# Tuning a minibinder against a DUF177 protein

The starting design is a 71-residue minibinder that lays two helices against a DUF177 domain-containing protein from Coriobacteriaceae.

Target sequence: MALIDPVLIDLTGKAEGPGESFTFSGHAAASGYDMGERHLELEDGLSFEVAFTNTGDGILLTGMVRGRAAGVCDRCLDVARIDIAGAIEEYYLLEKPHDPTCYEDGFELLGSDRVVDLAAPLSDAVITDTPFALLCSPDCAGLCPVCGCNLNHAACDCMTDSFDVARSGEESPFAALRDLEIE

Starting binder: VIEAVRRYRRRDPFAFVALAIKRMYQRRARRVDEEGAKEPNSYASIRRRYRKKRRLKRRYRRMMFILFAAV

The predicted pose of the binder on its target:
């Protein structure tokens, strides 16, 4: 699903023979996107650089998309900012394949107008590079499980004398992984 | 607040696993390119390498979808 407006690239007269390539750089205006229940804001849209390379039977699209996204930290609910640097890679066949068994998982065709819309490739690269867990910092201390205060900004008595026991029992990665594996 | 606490408990335990899966995908995709670079200038192999990496990416996305559904 595209998260940006169409970015139409006309390859007429470009990348017409094997080994020929065409590069294009640009900026796509986009305000944000969703990942499950999480929304991320794009602070200055997306910047991208791509190359179209003729391979004989197709056009290989390669490149990078970059952006700065902001959302809610999964541990402490403060703003979390991440840098997106997604790899773009797509392959557009010039003609329908004769043997459909080679393409059981689908394929893309370059239309007769030789126009490629980068919206879907850009969106795919952004989503693929977006992490599952969004943290304001790698060392985020999170919320107190008793009172809900943000431990990055404050200390509370709930955690001082029970750190070894309560925290290990509630927030241990190994305990949580064990529960996941049982499922 | 309740929804935030519920999300925190669901996602944080999976964060290490999700990162490991992403790193494994990235490593495997790099290996496809490195092995392909051993073949001199074959345009015919470029499509095969793309399709291998496409399958790796789709598997990664599918595993992430499963993790999102688990939380």
């Amino acid at each position: 699903m595209a998260l940006i407006d169409p970015v139409l690239i006309d390859l007429t007269g470009k990348a017409e023979g094997p080994g020929e390539s065409f590069t294009f750089s640009g900026h796509a205006a986009a305000s944000g996107y969703d990942m499950g229940e999480r929304h991320l804001e794009l602070e200055d849209g997306l910047s991208f650089e791509v190359a179209f390379t003729n391979t004989g039977d197709g056009i290989l699209l390669t490149g990078m998309v970059r952006g700065r996204a902001a959302g809610v930290c999964d541990r402490c609910l403060d703003v979390a900012r991440i840098d997106i640097a997604g790899a773009i890679e797509e392959y557009y066949l010039l003609e329908k394949p004769h043997d459909p068994t080679c393409y059981e998982d689908g394929f893309e065709l370059l239309g007769s107008d030789r126009v490629v819309d980068l919206a879907a490739p850009l969106s795919d690269a952004v989503i693929t590079d977006t992490p599952f867990a969004l943290l304001c910092s790698p060392d985020c201390a999170g919320l107190c499980p008793v009172c809900g205060c943000n431990l990055n900004h404050a200390a509370c008595d709930c955690m001082t004398d029970s750190f070894d026991v309560a925290r290990s029992g509630e927030e241990s990665p190994f305990a949580a992984l064990r529960d996941l594996e049982i499922e | 607040v309740i929804e935030a606490v519920r999300r925190y408990r669901r996602r944080d335990p999976f964060a290490f696993v999700a990162l490991a899966i992403k790193r494994m995908y990235q490593r495997r995709a790099r290996r496809v390119d490195e092995e392909g670079a051993k073949e001199p200038n074959s345009y015919a192999s470029i499509r095969r390498r793309y399709r291998k990496k496409r399958r790796l990416k789709r598997r990664y996305r599918r595993m992430m979808f499963i993790l999102f559904a688990a939380v």

Helix 2 makes most of the contacts: its R47, K53 and K57 pair with the target's acidic D57, E89 and D124. Helix 1 touches target R75 and L77, and joins the binder's C-terminal end around target F132.

All structures and binding verdicts here are computed predictions, untested by experiment. Each step changes the parent, the best binder so far.

## Step 1

Q: What happens with Y50K, R51Y and R58Y, all in helix 2?

A: The variant is far less likely to bind, by the model. In the parent, Y50 rests on target E89 to Y91, and both arginines engage target D105. Losing these contacts may matter, but the variant cannot be placed reliably.

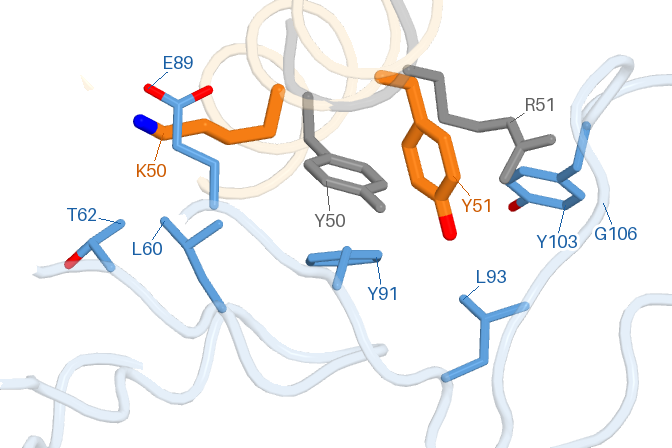
Y50K and R51Y near target E89, Y91 and Y103, with old side chains gray, new ones orange and target residues blue. Throughout, dashed lines are the polar contacts of just the one model drawn; the discussion ignores those that don't recur across predictions.

## Step 2

Q: How do Y8I, Y43A and R61I fare?

A: The model finds this design more likely to bind, and it becomes the parent. I8 still touches target R75, and A43 fits against target T55 and D57. I61 gives up a salt bridge to target D124 but packs against D124 and I127. The binder shifts, pairing its R54 with target E90. Smaller side chains may let it settle better, though no single change can be credited.

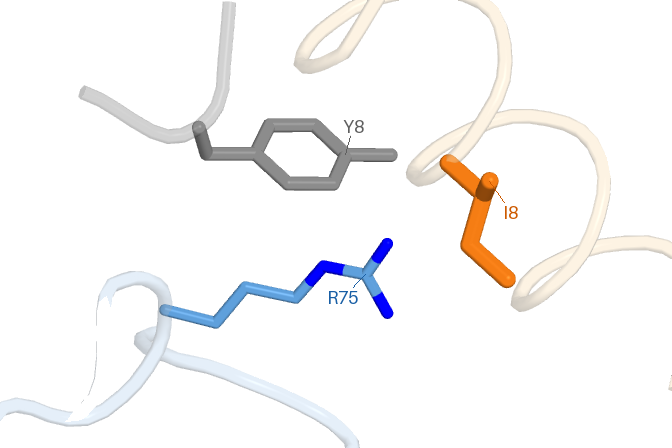
Y8I beside target R75, with the old binder laid onto the new pose.

## Step 3

Q: What about K22H, A43Y, R47H and R51W?

A: Predicted binding becomes much less likely. H22 gains a hydrogen bond to the backbone of target D129, but H47 loses arginine's salt bridge to target D57. Histidine, shorter and mostly neutral, is plausibly a poor substitute there.

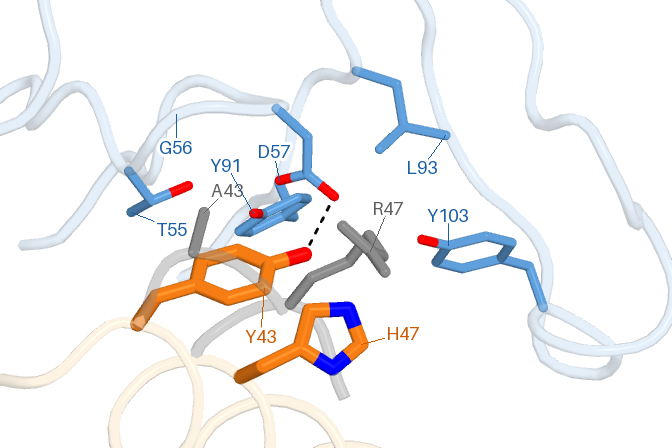
A43Y and R47H near target T55, D57 and Y91.

## Step 4

Q: Where do R9K, F14D, R51Y and F68M lead?

A: To a design about as likely to bind, by the model, so the parent stays. D14 and M68 still touch target F132, and Y51 still meets target Y103, suggesting that these positions accept varied side chains.

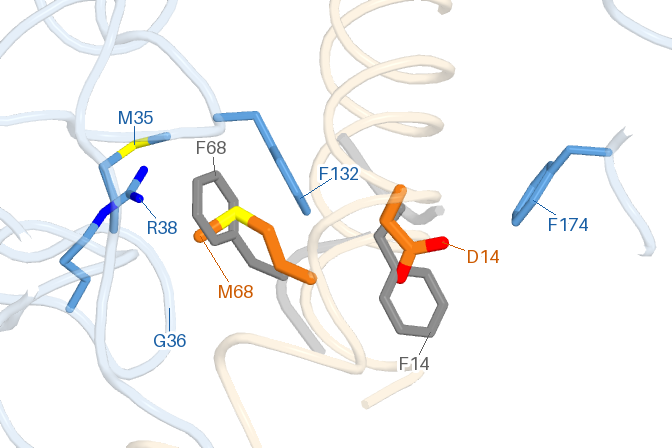
F68M and F14D around target M35 and F132.

## Step 5

Q: What follows from I8E, F14M, A18V and K57H?

A: The model rates binding far less likely, although E8 forms a salt bridge with target R75. H57 turns to target T128, dropping lysine's contacts with target E89 and D124. Removing a positive charge between those acids may be the cost.

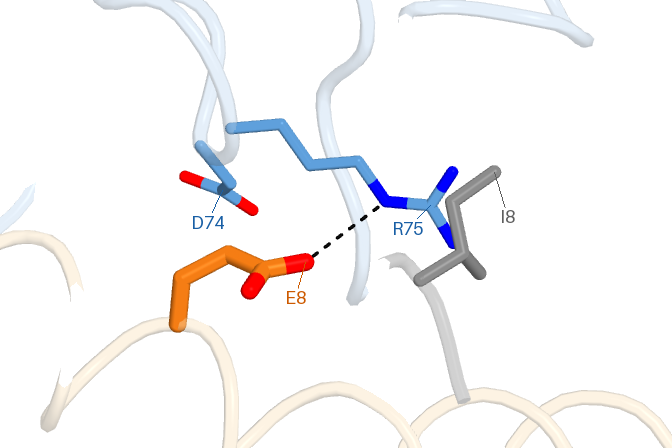
I8E beside target D74 and R75, with the old binder laid onto the new pose.

## Step 6

Q: How does the parent take R47K, R62H, M63W and L67Q?

A: It becomes much less likely to bind in the prediction. K47 preserves the salt bridge to target D57 but leaves target L93. Q67 loses target F132, and W63 loses target I182. Reduced nonpolar packing is a possible cause.

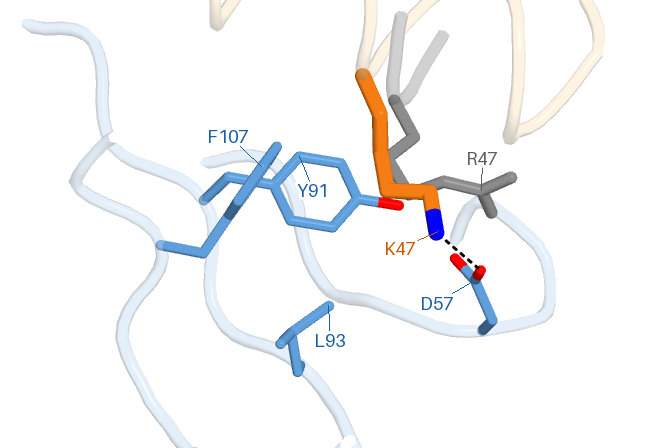
R47K among target D57, Y91, L93 and F107.

## Step 7

Q: What do R28L, Y50A, R51Q and R55T do?

A: The modelled chance of binding hardly moves, and the parent is kept. A50 touches target Y91 in place of L60 and E89, while Q51 stays against target Y103. The tyrosine ring at binder position 50 appears dispensable here.

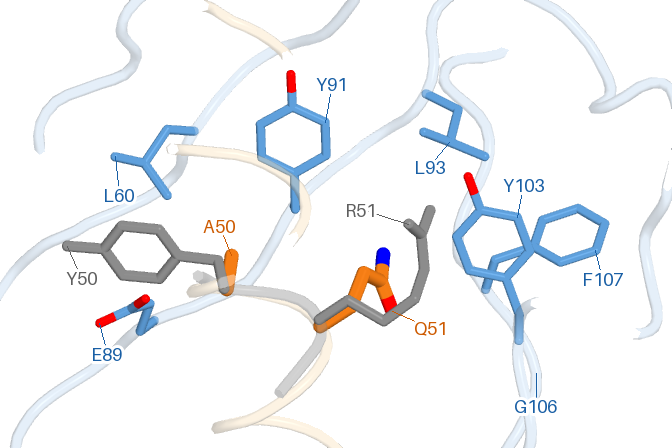
Y50A and R51Q near target L60, Y91 and Y103.

## Step 8

Q: And F14W, R51M, R54L and I61Y?

A: This variant is far less likely to bind, by the model. Y61 adds hydrogen bonds to target D124 and T128, but L54 cannot replace arginine's salt bridges to target E90 and E108. Leaving those acids without their partner may outweigh the gain.

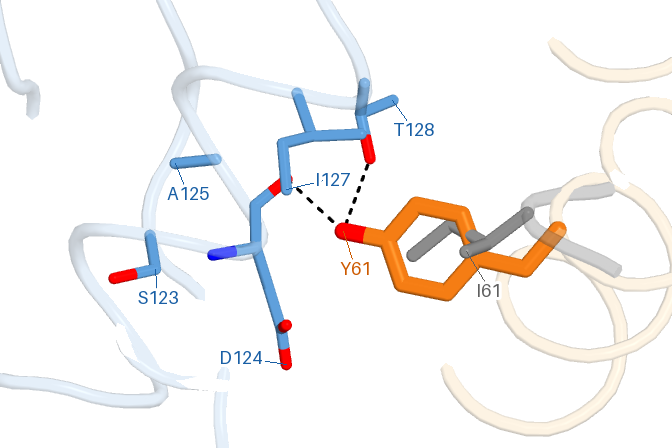
I61Y beside target D124, I127 and T128.

## Step 9

Q: What comes of R6V, L67E and F68M?

A: Binding is predicted to be much less likely. L67 lies against target F132, whereas E67 only grazes it. Binder position 6 makes no lasting contact and F68M is tolerated in step 4, so suspicion falls on the charge placed beside an aromatic ring.

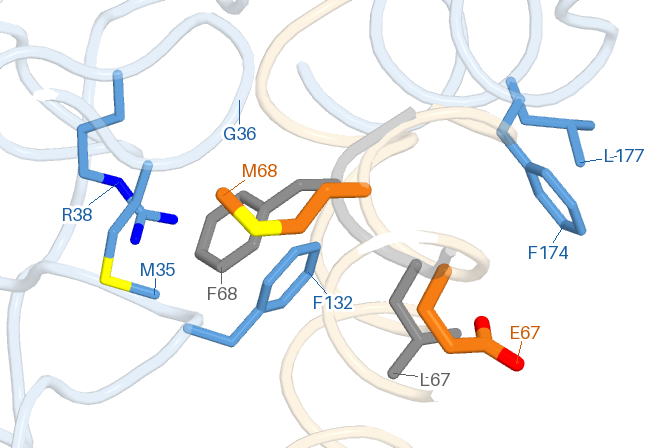
F68M and L67E near target M35, G36 and F132.

## Step 10

Q: How do R28H, R47S, Y50K and R55N compare with the parent?

A: They make binding far less likely, by the model. K50 gains a salt bridge to target E89, but S47 loses the one to target D57, and binder R54 loses its pairing with target E90. Salt bridges in different places seem not to be interchangeable.

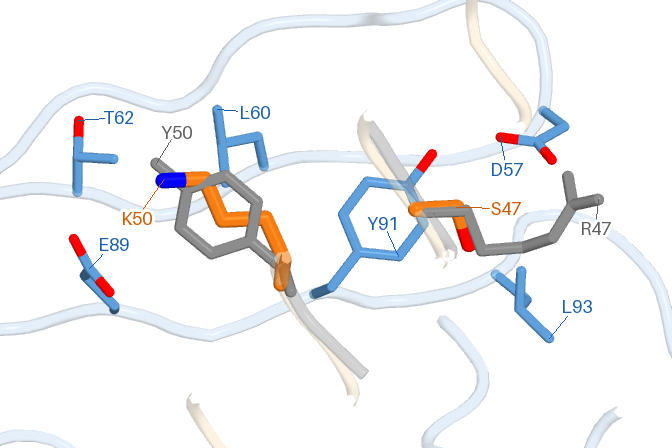
Y50K and R47S near target D57, E89 and Y91.

## Step 11

Q: What is the effect of K22R, M24Q, R55Y and F68W?

A: The model sees binding as about equally likely, so none is carried forward. R22 pairs with target D129, Y55 rests on target D105, and W68 still reaches target M35 and F132. The added contacts bring no evident benefit.

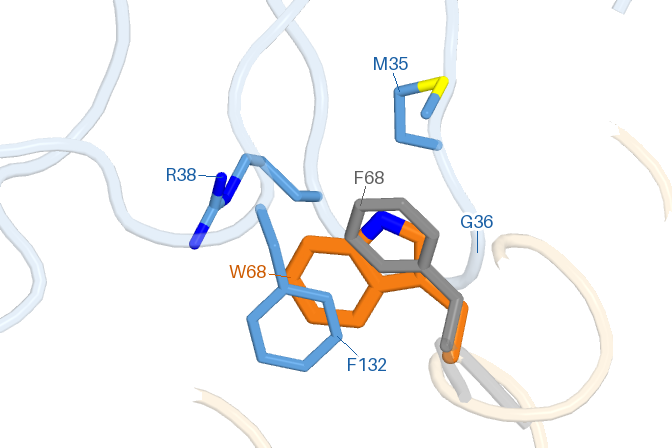
F68W beside target M35, R38 and F132.

## Step 12

Q: What if the changes are R7W, F14V and R54K?

A: The predicted likelihood of binding stays level, and the parent remains. W7 reaches target L77, and V14 keeps target F132. K54 holds the salt bridges to target E90 and E108, suggesting that either basic side chain serves.

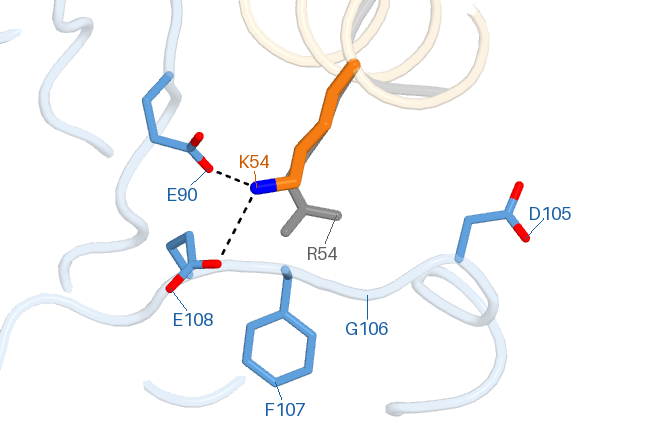
R54K near target E90 and E108.

## Step 13

Q: How do P13S, F14M, R51L and F65G turn out?

A: By the model, the variant is roughly as likely to bind as the parent, which stays. M14 and L51 keep target F132 and Y103, respectively. G65 gives up packing against target M1, M35 and I127; the contacts do not explain why this costs so little.

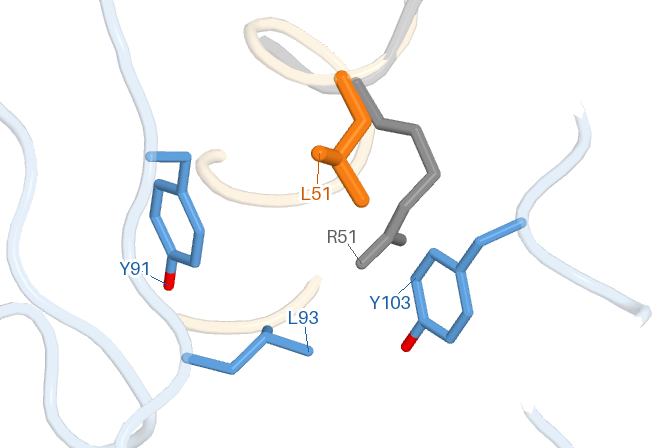
R51L near target Y91, L93 and Y103.

## Step 14

Q: What results from R6Q, R7V, Y50W and I66M?

A: The design is less likely to bind, according to the model. W50 leaves target L60 and lies along target E89 to Y91. The binder shifts, and its R54 loses the salt bridge to target E108, perhaps because the larger ring displaces the helix.

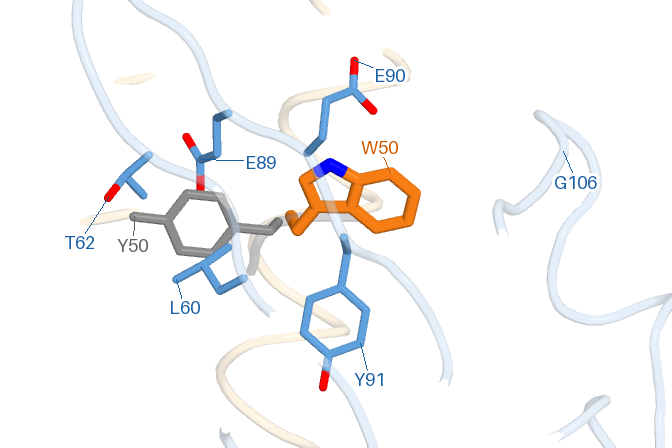
Y50W near target L60, E89, E90 and Y91.

## Step 15

Q: What happens with V5M, R54K, K57R and F68A?

A: Binding becomes more likely, by the model, and this is the new parent. M5 reaches target P145, and K54 keeps target E90 and E108. R57 pairs with target E89 and hydrogen-bonds to target T128 and the backbones of A87 and D124. A68 loses most of its packing, while binder R11 gains target D74 and F132. Arginine's branched, donor-rich tip may help at position 57, but its effect is not isolated.

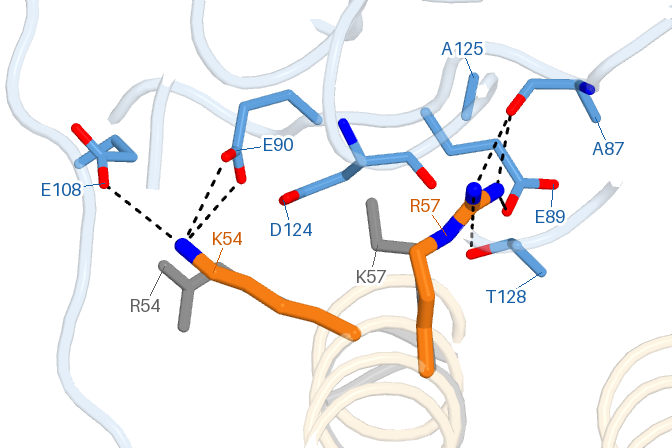
K57R and R54K among target E89, E90, E108, D124 and T128.

## Step 16

Q: How do F16Y, Y50F, R58V and Y60K fare?

A: The model judges the variant far less likely to bind. The parent's Y50 lies against target L60, T62 and E89, and its Y60 against target T128. With no dependable placement for the variant, the cause remains open.

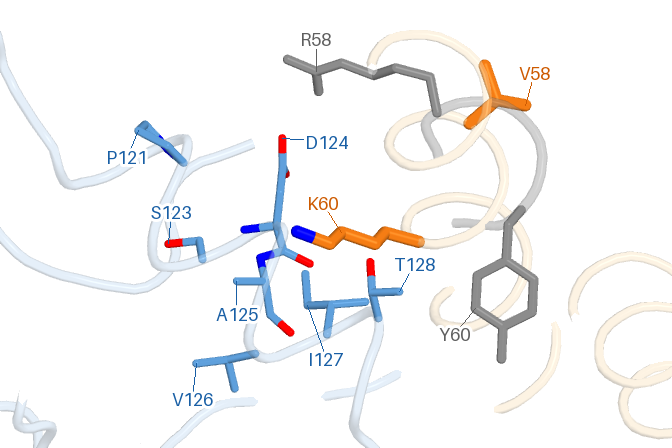
R58V and Y60K near target D124 and T128, with the variant laid onto the parent's pose.

## The resulting design

The best design comes from step 15. It carries Y8I, Y43A and R61I from step 2, plus V5M, R54K, K57R and F68A.

Final binder: VIEAMRRIRRRDPFAFVALAIKRMYQRRARRVDEEGAKEPNSAASIRRRYRKKKRLRRRYIRMMFILAAAV

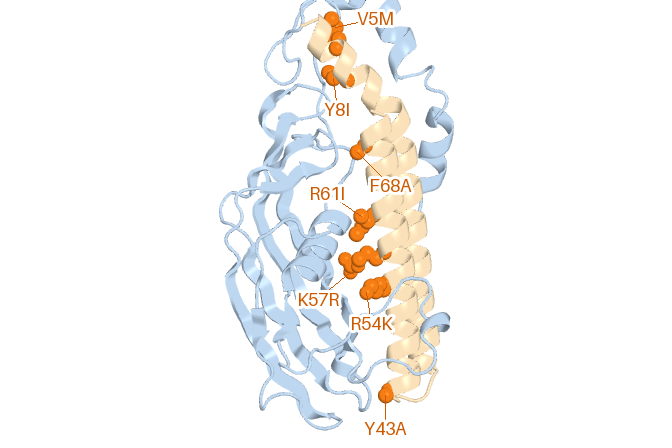
The final complex, with the target pale blue, the binder pale orange and side chains that differ from the start as orange spheres.

## What this target wants

The predictions favor positive charges on helix 2 that meet particular acids: arginine at 47 for target D57, lysine or arginine at 54 for target E90 and E108, and arginine at 57 between target E89 and D124. They also favor nonpolar packing, with binder L67 on target F132, I61 on target I127 and a small A43 by target T55. Binder positions 14, 51 and 68 accept varied side chains.

Because changes always come in groups, these preferences are inferences. The predictions argue against replacing binder R47, removing the charge at 54 or 57, or making 67 polar. At 50, tyrosine or alanine is tolerated, whereas lysine, tryptophan and phenylalanine appear only in designs predicted less likely to bind.